The target is a DUF1264 domain protein from Dikarya.

Target sequence: MAEEKKISVTNEGMGKPLSAKNEVLTAGAAVTQEFRPVKHICAHLNAFHAYADDPSRFVETNHYCAHLNEDVRQCLLYDSDEPNARLIGIEYMITPKLYETLDKEERKLWHSHVYEVKSGMLIMPNRAVPESAWQVAENYEMDQVVQLYGKVYHLWQTDRGDTLPLGEPKLMTSFTADGQFDFEKNVGERDRKFGTDWRVKKEARKNIPSPVVHEDADQAWKNK

Starting binder sequence: IREEVLRALANDSGPSDSPLKHLLYVLLQILDDVENGKNKAVTPEEVERAMKEVLEAYRAERR

Modelled complex:
Amino acid sequence: MAEEKKISVTNEGMGKPLSAKNEVLTAGAAVTQEFRPVKHICAHLNAFHAYADDPSRFVETNHYCAHLNEDVRQCLLYDSDEPNARLIGIEYMITPKLYETLDKEERKLWHSHVYEVKSGMLIMPNRAVPESAWQVAENYEMDQVVQLYGKVYHLWQTDRGDTLPLGEPKLMTSFTADGQFDFEKNVGERDRKFGTDWRVKKEARKNIPSPVVHEDADQAWKNK
Amino acid sequence: IREEVLRALANDSGPSDSPLKHLLYVLLQILDDVENGKNKAVTPEEVERAMKEVLEAYRAERR
Repeated sequence: MAEEKKISVTNEGMGKPLSAKNEVLTAGAAVTQEFRPVKHICAHLNAFHAYADDPSRFVETNHYCAHLNEDVRQCLLYDSDEPNARLIGIEYMITPKLYETLDKEERKLWHSHVYEVKSGMLIMPNRAVPESAWQVAENYEMDQVVQLYGKVYHLWQTDRGDTLPLGEPKLMTSFTADGQFDFEKNVGERDRKFGTDWRVKKEARKNIPSPVVHEDADQAWKNK
Repeated sequence: IREEVLRALANDSGPSDSPLKHLLYVLLQILDDVENGKNKAVTPEEVERAMKEVLEAYRAERR
């Protein structure tokens, strides 16, 4: 009875709800231990990832990112922004300077962010401040993000309804052009959740320069 | 609006964890960068409008 009211009720993960004993132990650890790397998370980004080997499959993904340094960002990926969200994967984002140092086969694993930024798909959700003012800071950040290349692996294929993180890691990509998925439906539904409007963001971002994407990036959409 | 924000922040003895307060600091930094040509994604006018909006909300929070 009490176990059925745990925070995990909103996800499809297999397993028993957290017991009262483990809740006490967790609270004790949170007071006494330090979680230093995780505390460096400084950004929440929301967008959509597609499977590189089958881009007709895609999922909304919540990124929680930290700067490792000026050229490398590192993100934990979750299936929602709820406290009991499942950890589904990881992403690294790097500057074009570092991307150019990679050999060709490695470069093929990475995707660009130009469409995600310019279309209004990529957002930084923030419920704590007025959205119109936050959008100014968000767009300031998008000027940098639009240039980054990302490498993404998902370990939990939530779109299959998997109740454990089953199977091989899956290389992911994102979208690069209109018409690759039902943008208005999926991004519109995301917007209703966060109180955002991709059309407003697209208009606000139209003057951000679109960098030239390296020919080796976004391979999931080439030869299709 | 820059000086007005700076004065409001200098006179504030409230908690440092206010999201509005943090956003005012971020917007001040963004304004400097934009005025110095370091970012073209937003204009100084857009940043100033955002600062005014956040300052109004910040003052309302403090009342």

All structures and binding effects described here are inferred by computation, and none has been measured.

What does I30G/D33S do to the starting binder, our initial reference? In its second helix, Ile30 rests against the target's Ala137 and Tyr140, while Asp33 lies against Tyr140 and hydrogen-bonds to it. The modelled interaction gets much weaker. Gly30 loses contact, Ser33 only grazes Tyr140, and the binder's Asn39 loses its hydrogen bonds. The smaller side chains probably leave the tyrosine poorly covered, though their effects cannot be separated.

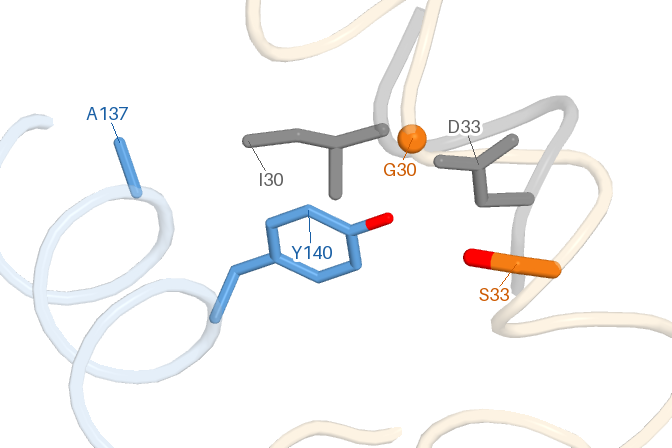
I30G/D33S beside the target's Ala137 and Tyr140, with old side chains in gray, new ones in orange and target residues in blue. Dashes in these pictures mark polar contacts in a single prediction; the description keeps to bonds found in a majority of the models.

How does L23K/D33L fare, given that Leu23, in the same helix, meets the target's Val129 and Trp134, and Asp33 bonds to Tyr140? Predicted binding is greatly reduced. No reliable bound arrangement emerges, so new contacts cannot be read. A charge in a hydrophobic patch and the loss of a hydrogen-bonding side chain are both plausible causes.

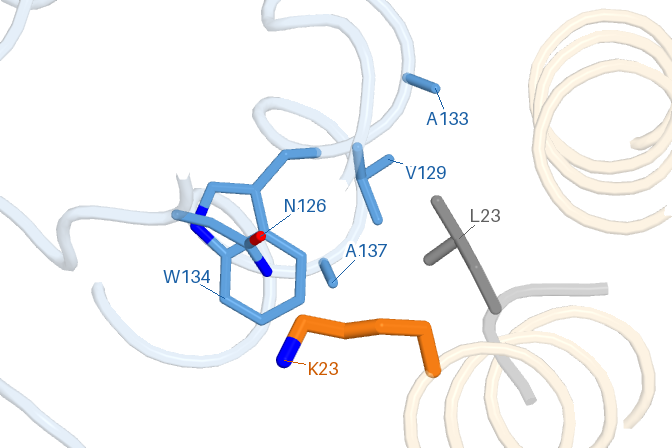
L23K near the target's Val129, Ala133, Trp134 and Ala137.

What about D17S, at a loop position with no lasting hold on the target? Predicted binding is essentially unchanged, and the reference stays. Ser17 makes no lasting contact either, which probably explains the indifference.

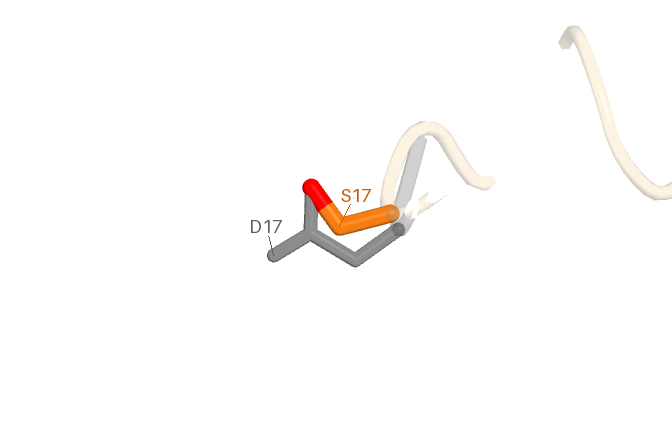
D17S, with no target residue near enough to draw.

What follows from N39E/A50Y? The binder's loop residue Asn39 lies against the target's Tyr140 and Asp143, hydrogen-bonding to the backbone of the former and to the latter. Ala50, in the third helix, meets the target's Ala133 and Val136. The pair is predicted to be very harmful. The binder finds no dependable placement; glutamate may repel Asp143, tyrosine may be too bulky, or both.

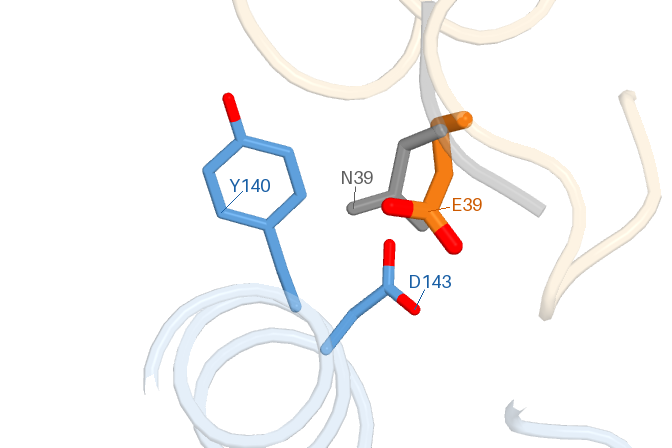
N39E beside the target's Tyr140 and Asp143.

What happens with V42E, where the loop's valine sits against the target's Val136 and Asn139? This trial comes out far behind in the prediction. Glu42 keeps the Val136 contact and hydrogen-bonds to Asn139, but the binder's Asn39 loses its bond to the Tyr140 backbone and its packing against Asp143. The new bond apparently cannot pay for disturbing the loop.

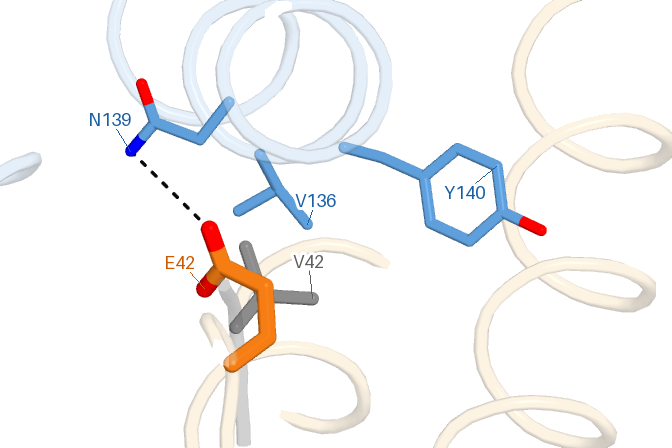
V42E with the target's Val136, Asn139 and Tyr140.

And A41G, next door, where alanine touches the target's Asp143 and Ile208? The replacement is predicted to strengthen binding, and this design becomes the reference. Gly41 only brushes the target, but the binder's Lys40 now makes a backbone hydrogen bond to Asp143 and meets Pro209, while its Leu27 reaches Val136. Glycine's small size and backbone freedom may let the loop settle more favorably.

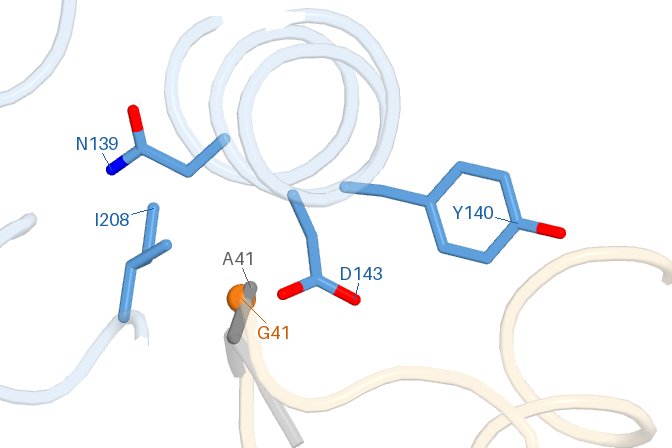
A41G among the target's Asn139, Tyr140, Asp143 and Ile208.

With Gly41 in place, how does N39H affect the residue that bonds to the target's Tyr140 backbone and Asp143? The modelled interaction gets weaker. His39 still touches Tyr140 and bonds to Asp143, but the Tyr140 backbone bond disappears, as does the bond from the binder's Lys40 to Asp143. The ring probably cannot reproduce the geometry of asparagine's amide.

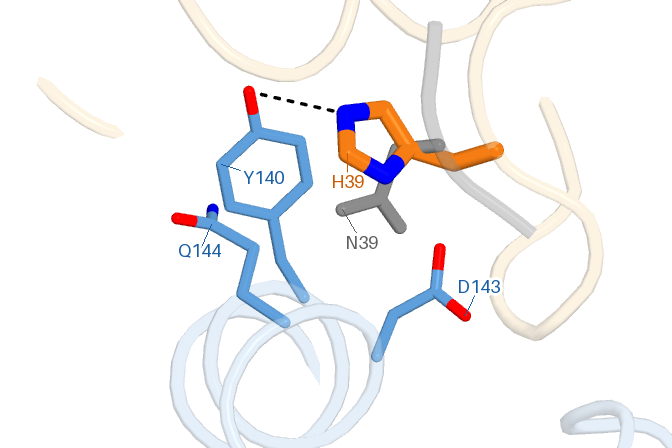
N39H near the target's Tyr140, Asp143 and Gln144.

Where does L27Q/I30V lead? Along the second helix, Leu27 contacts the target's Val136, and Ile30 contacts Ala137 and Tyr140. The pair is predicted to weaken binding greatly. Gln27 merely skims Ala133, Val30 retains only Tyr140, and the binder's Asn39 loses its bond to Asp143. Less hydrophobic coverage of the target's helix is a likely cause.

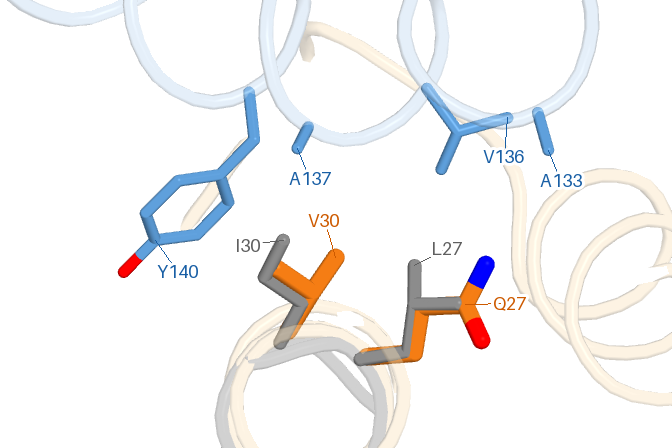
L27Q/I30V facing the target's Ala133, Val136, Ala137 and Tyr140.

What if the pairing is V26D/I30V, combining the same replacement of Ile30 with one at Val26, which just grazes the target's Ala137? This combination is predicted to be harmless but brings no clear gain, so it is not kept. Asp26 makes no lasting contact, and Val30 again holds Tyr140. Valine can evidently serve here, which points toward Gln27 as the previous trial's problem, although it was never tried alone.

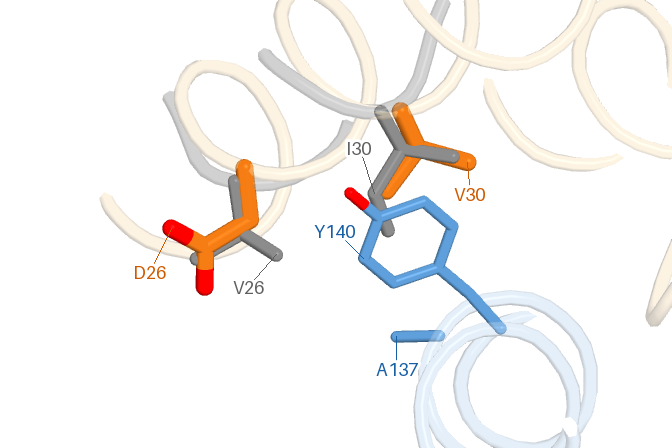
V26D/I30V beside the target's Ala137 and Tyr140.

What does N39L do, exchanging the amide that bonds to the target's Tyr140 and Asp143 for a hydrocarbon of similar size? Predicted binding is sharply reduced. Leu39 touches both residues but bonds to neither. The binder's Lys40 also loses its bond to Asp143, and its Val42 and Val47 leave Val136. Filling the space seems insufficient without the polar group.

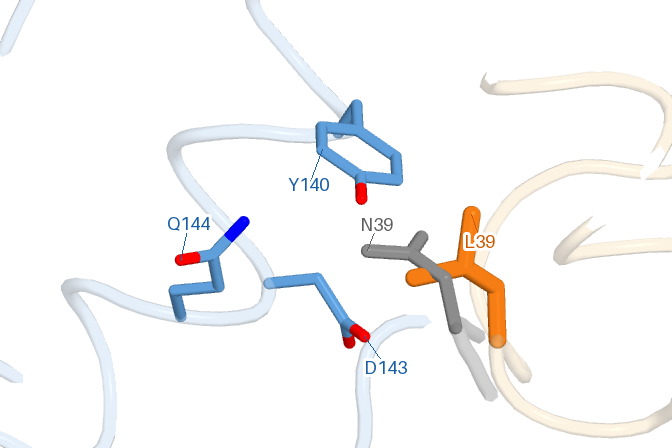
N39L near the target's Tyr140, Asp143 and Gln144.

How about D33N/N39D, which swaps acid and amide between binder residues that both hydrogen-bond to the target's Tyr140? The design falls far behind the reference in the prediction. Asn33 preserves the old contacts. Asp39 bonds to Tyr140, though no longer to its backbone, and puts a negative charge near the target's Asp143. Repulsion is the likely culprit, but this pair does not isolate it.

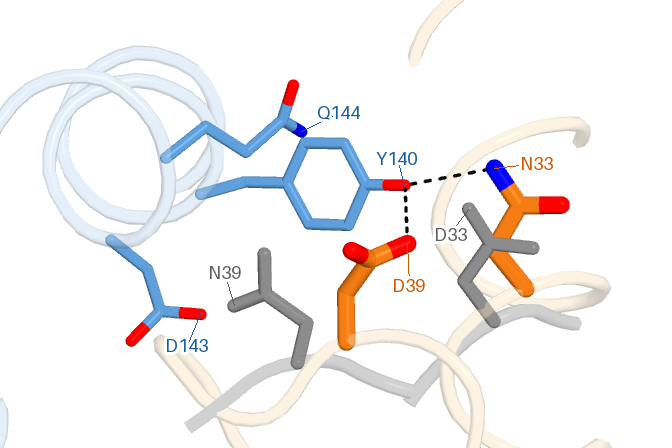
D33N/N39D with the target's Tyr140, Asp143 and Gln144.

What comes of P19I/N39L, replacing both the second-helix proline that meets the target's Ala128 and the asparagine that bonds to Tyr140 and Asp143? The modelled interaction gets far weaker. No convincing complex is found. Since N39L alone was already very costly in the prediction, the part played by Ile19 is unclear.

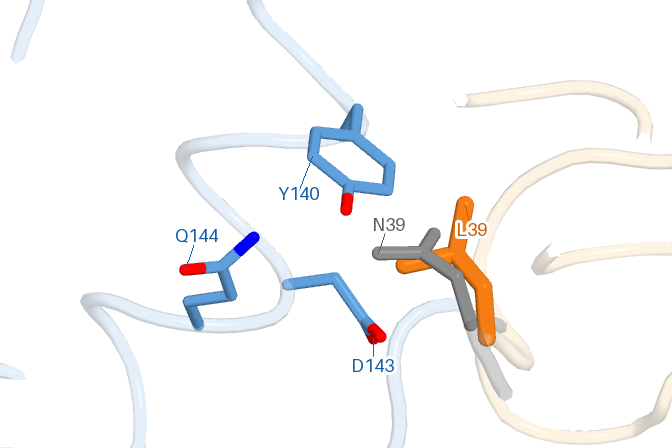
N39L, from P19I/N39L, beside the target's Tyr140, Asp143 and Gln144.

What does P19Y do by itself to that contact with the target's Ala128? It is predicted to be strongly harmful. Tyr19 lies against Val129 and Pro130 instead, while the binder's Leu20 loses Val129, Leu23 loses Trp134, and Asn39 loses its bond to Asp143. The large ring seems to shift the binder at its neighbors' expense.

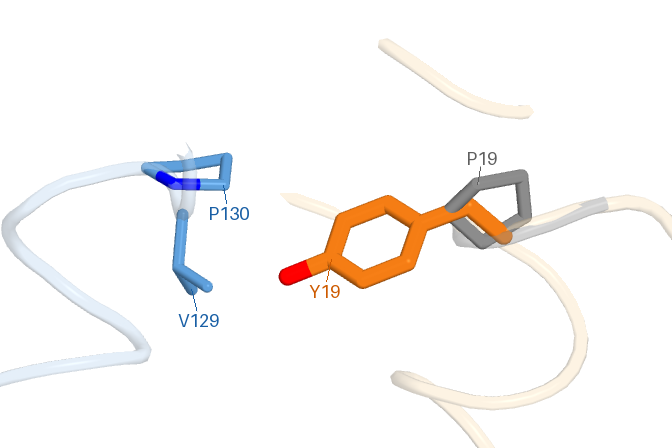
P19Y by the target's Val129 and Pro130, with the old binder overlaid on the new pose.

How does H22D/D32E turn out, when neither second-helix position has a persistent contact with the target? Predicted binding is improved, and both replacements join Gly41 in the new reference. Asp22 and Glu32 also stay off the target, so contacts do not explain the gain. Helix stability or overall charge might contribute, and neither replacement can be credited separately.

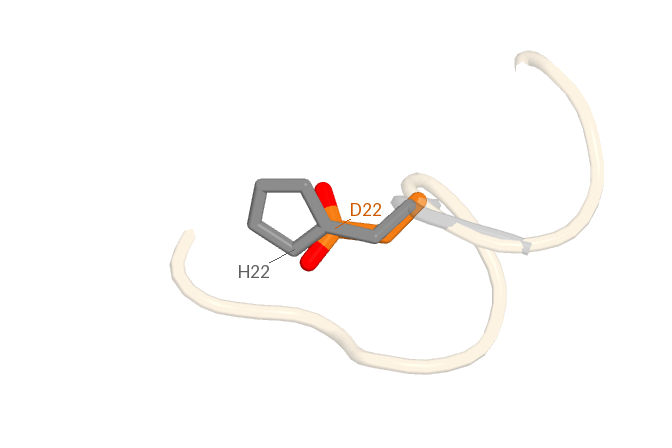
H22D, with no target residue within drawing range.

Does D17S, at the loop position lying clear of the target, behave differently in this new reference? It comes out about level in the prediction and is not adopted. Ser17 again forms no lasting contact, consistent with a position outside the interface.

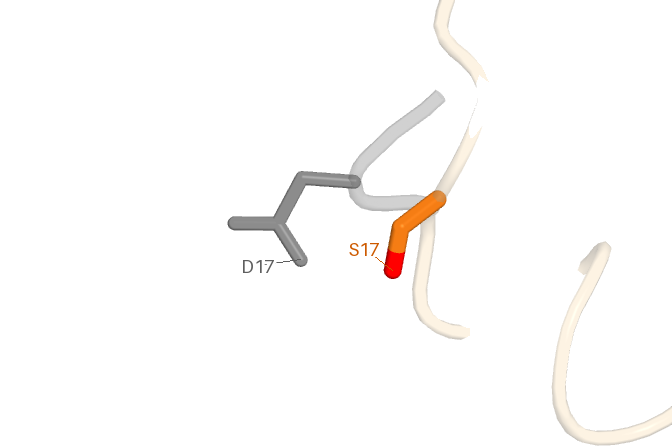
D17S, with no target residue close enough to show.

What is the effect of E46Q/R49A in the third helix, where Glu46 brushes the target's Val136 and Arg49 has no regular partner on the target? The modelled interaction stays much the same, and so the reference stands. Gln46 still brushes Val136 and Ala49 stays clear, suggesting that these charges add little at the interface.

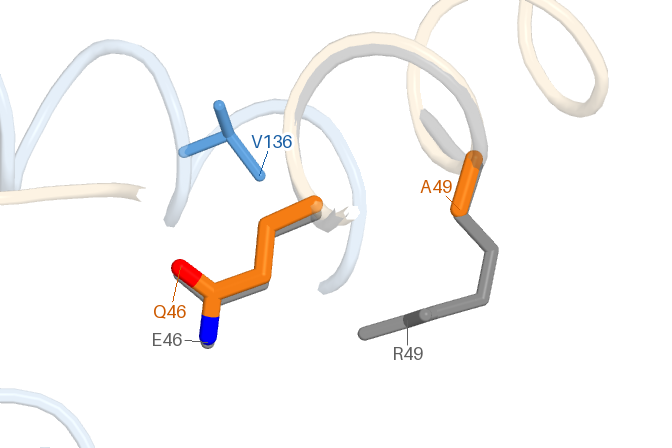
E46Q/R49A with the target's Val136.

The best design overall carries H22D/D32E/A41G and comes out ahead of the starting binder in the prediction, with a confidently modelled interface.

Final binder sequence: IREEVLRALANDSGPSDSPLKDLLYVLLQILEDVENGKNKGVTPEEVERAMKEVLEAYRAERR

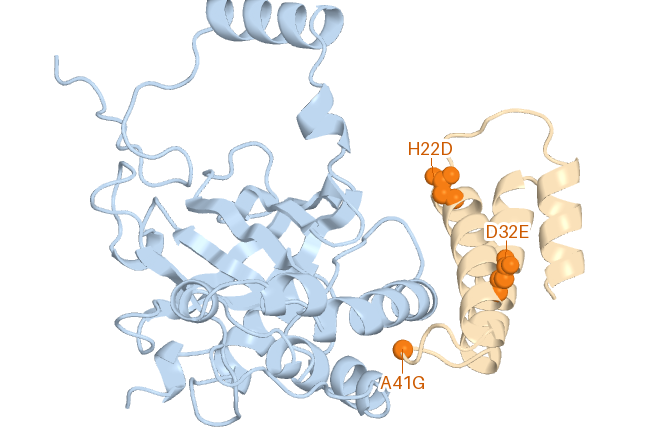
The whole final complex, with the target in pale blue, the binder in pale orange and side chains that differ from the start as orange spheres.

What, then, does this target want? The predictions favor a closely fitting hydrophobic face. The binder's Pro19, Leu20 and Leu23 cover the target's Ala128, Val129 and Trp134, while its Leu27, Val42, Val47 and Ala50 gather around Val136. The target's Tyr140 is best served by a branched hydrophobic residue at binder position 30, isoleucine or possibly valine, beside the hydrogen-bonding Asp33. The binder's Glu53 adds a bond to the target's Ser132.

In the binder's loop, the predictions favor asparagine at 39, whose bond to the Tyr140 backbone no tested substitute is seen to keep, and glycine at 41, which appears to let Lys40 engage the target's Asp143 and Pro209. They argue against tyrosine at 19, glutamate at 42 and histidine or leucine at 39. More tentatively, since the evidence comes from paired replacements, they discourage an acid at 39, polar side chains at 23 or 27, bulk at 50, and cutting back 30 and 33 together.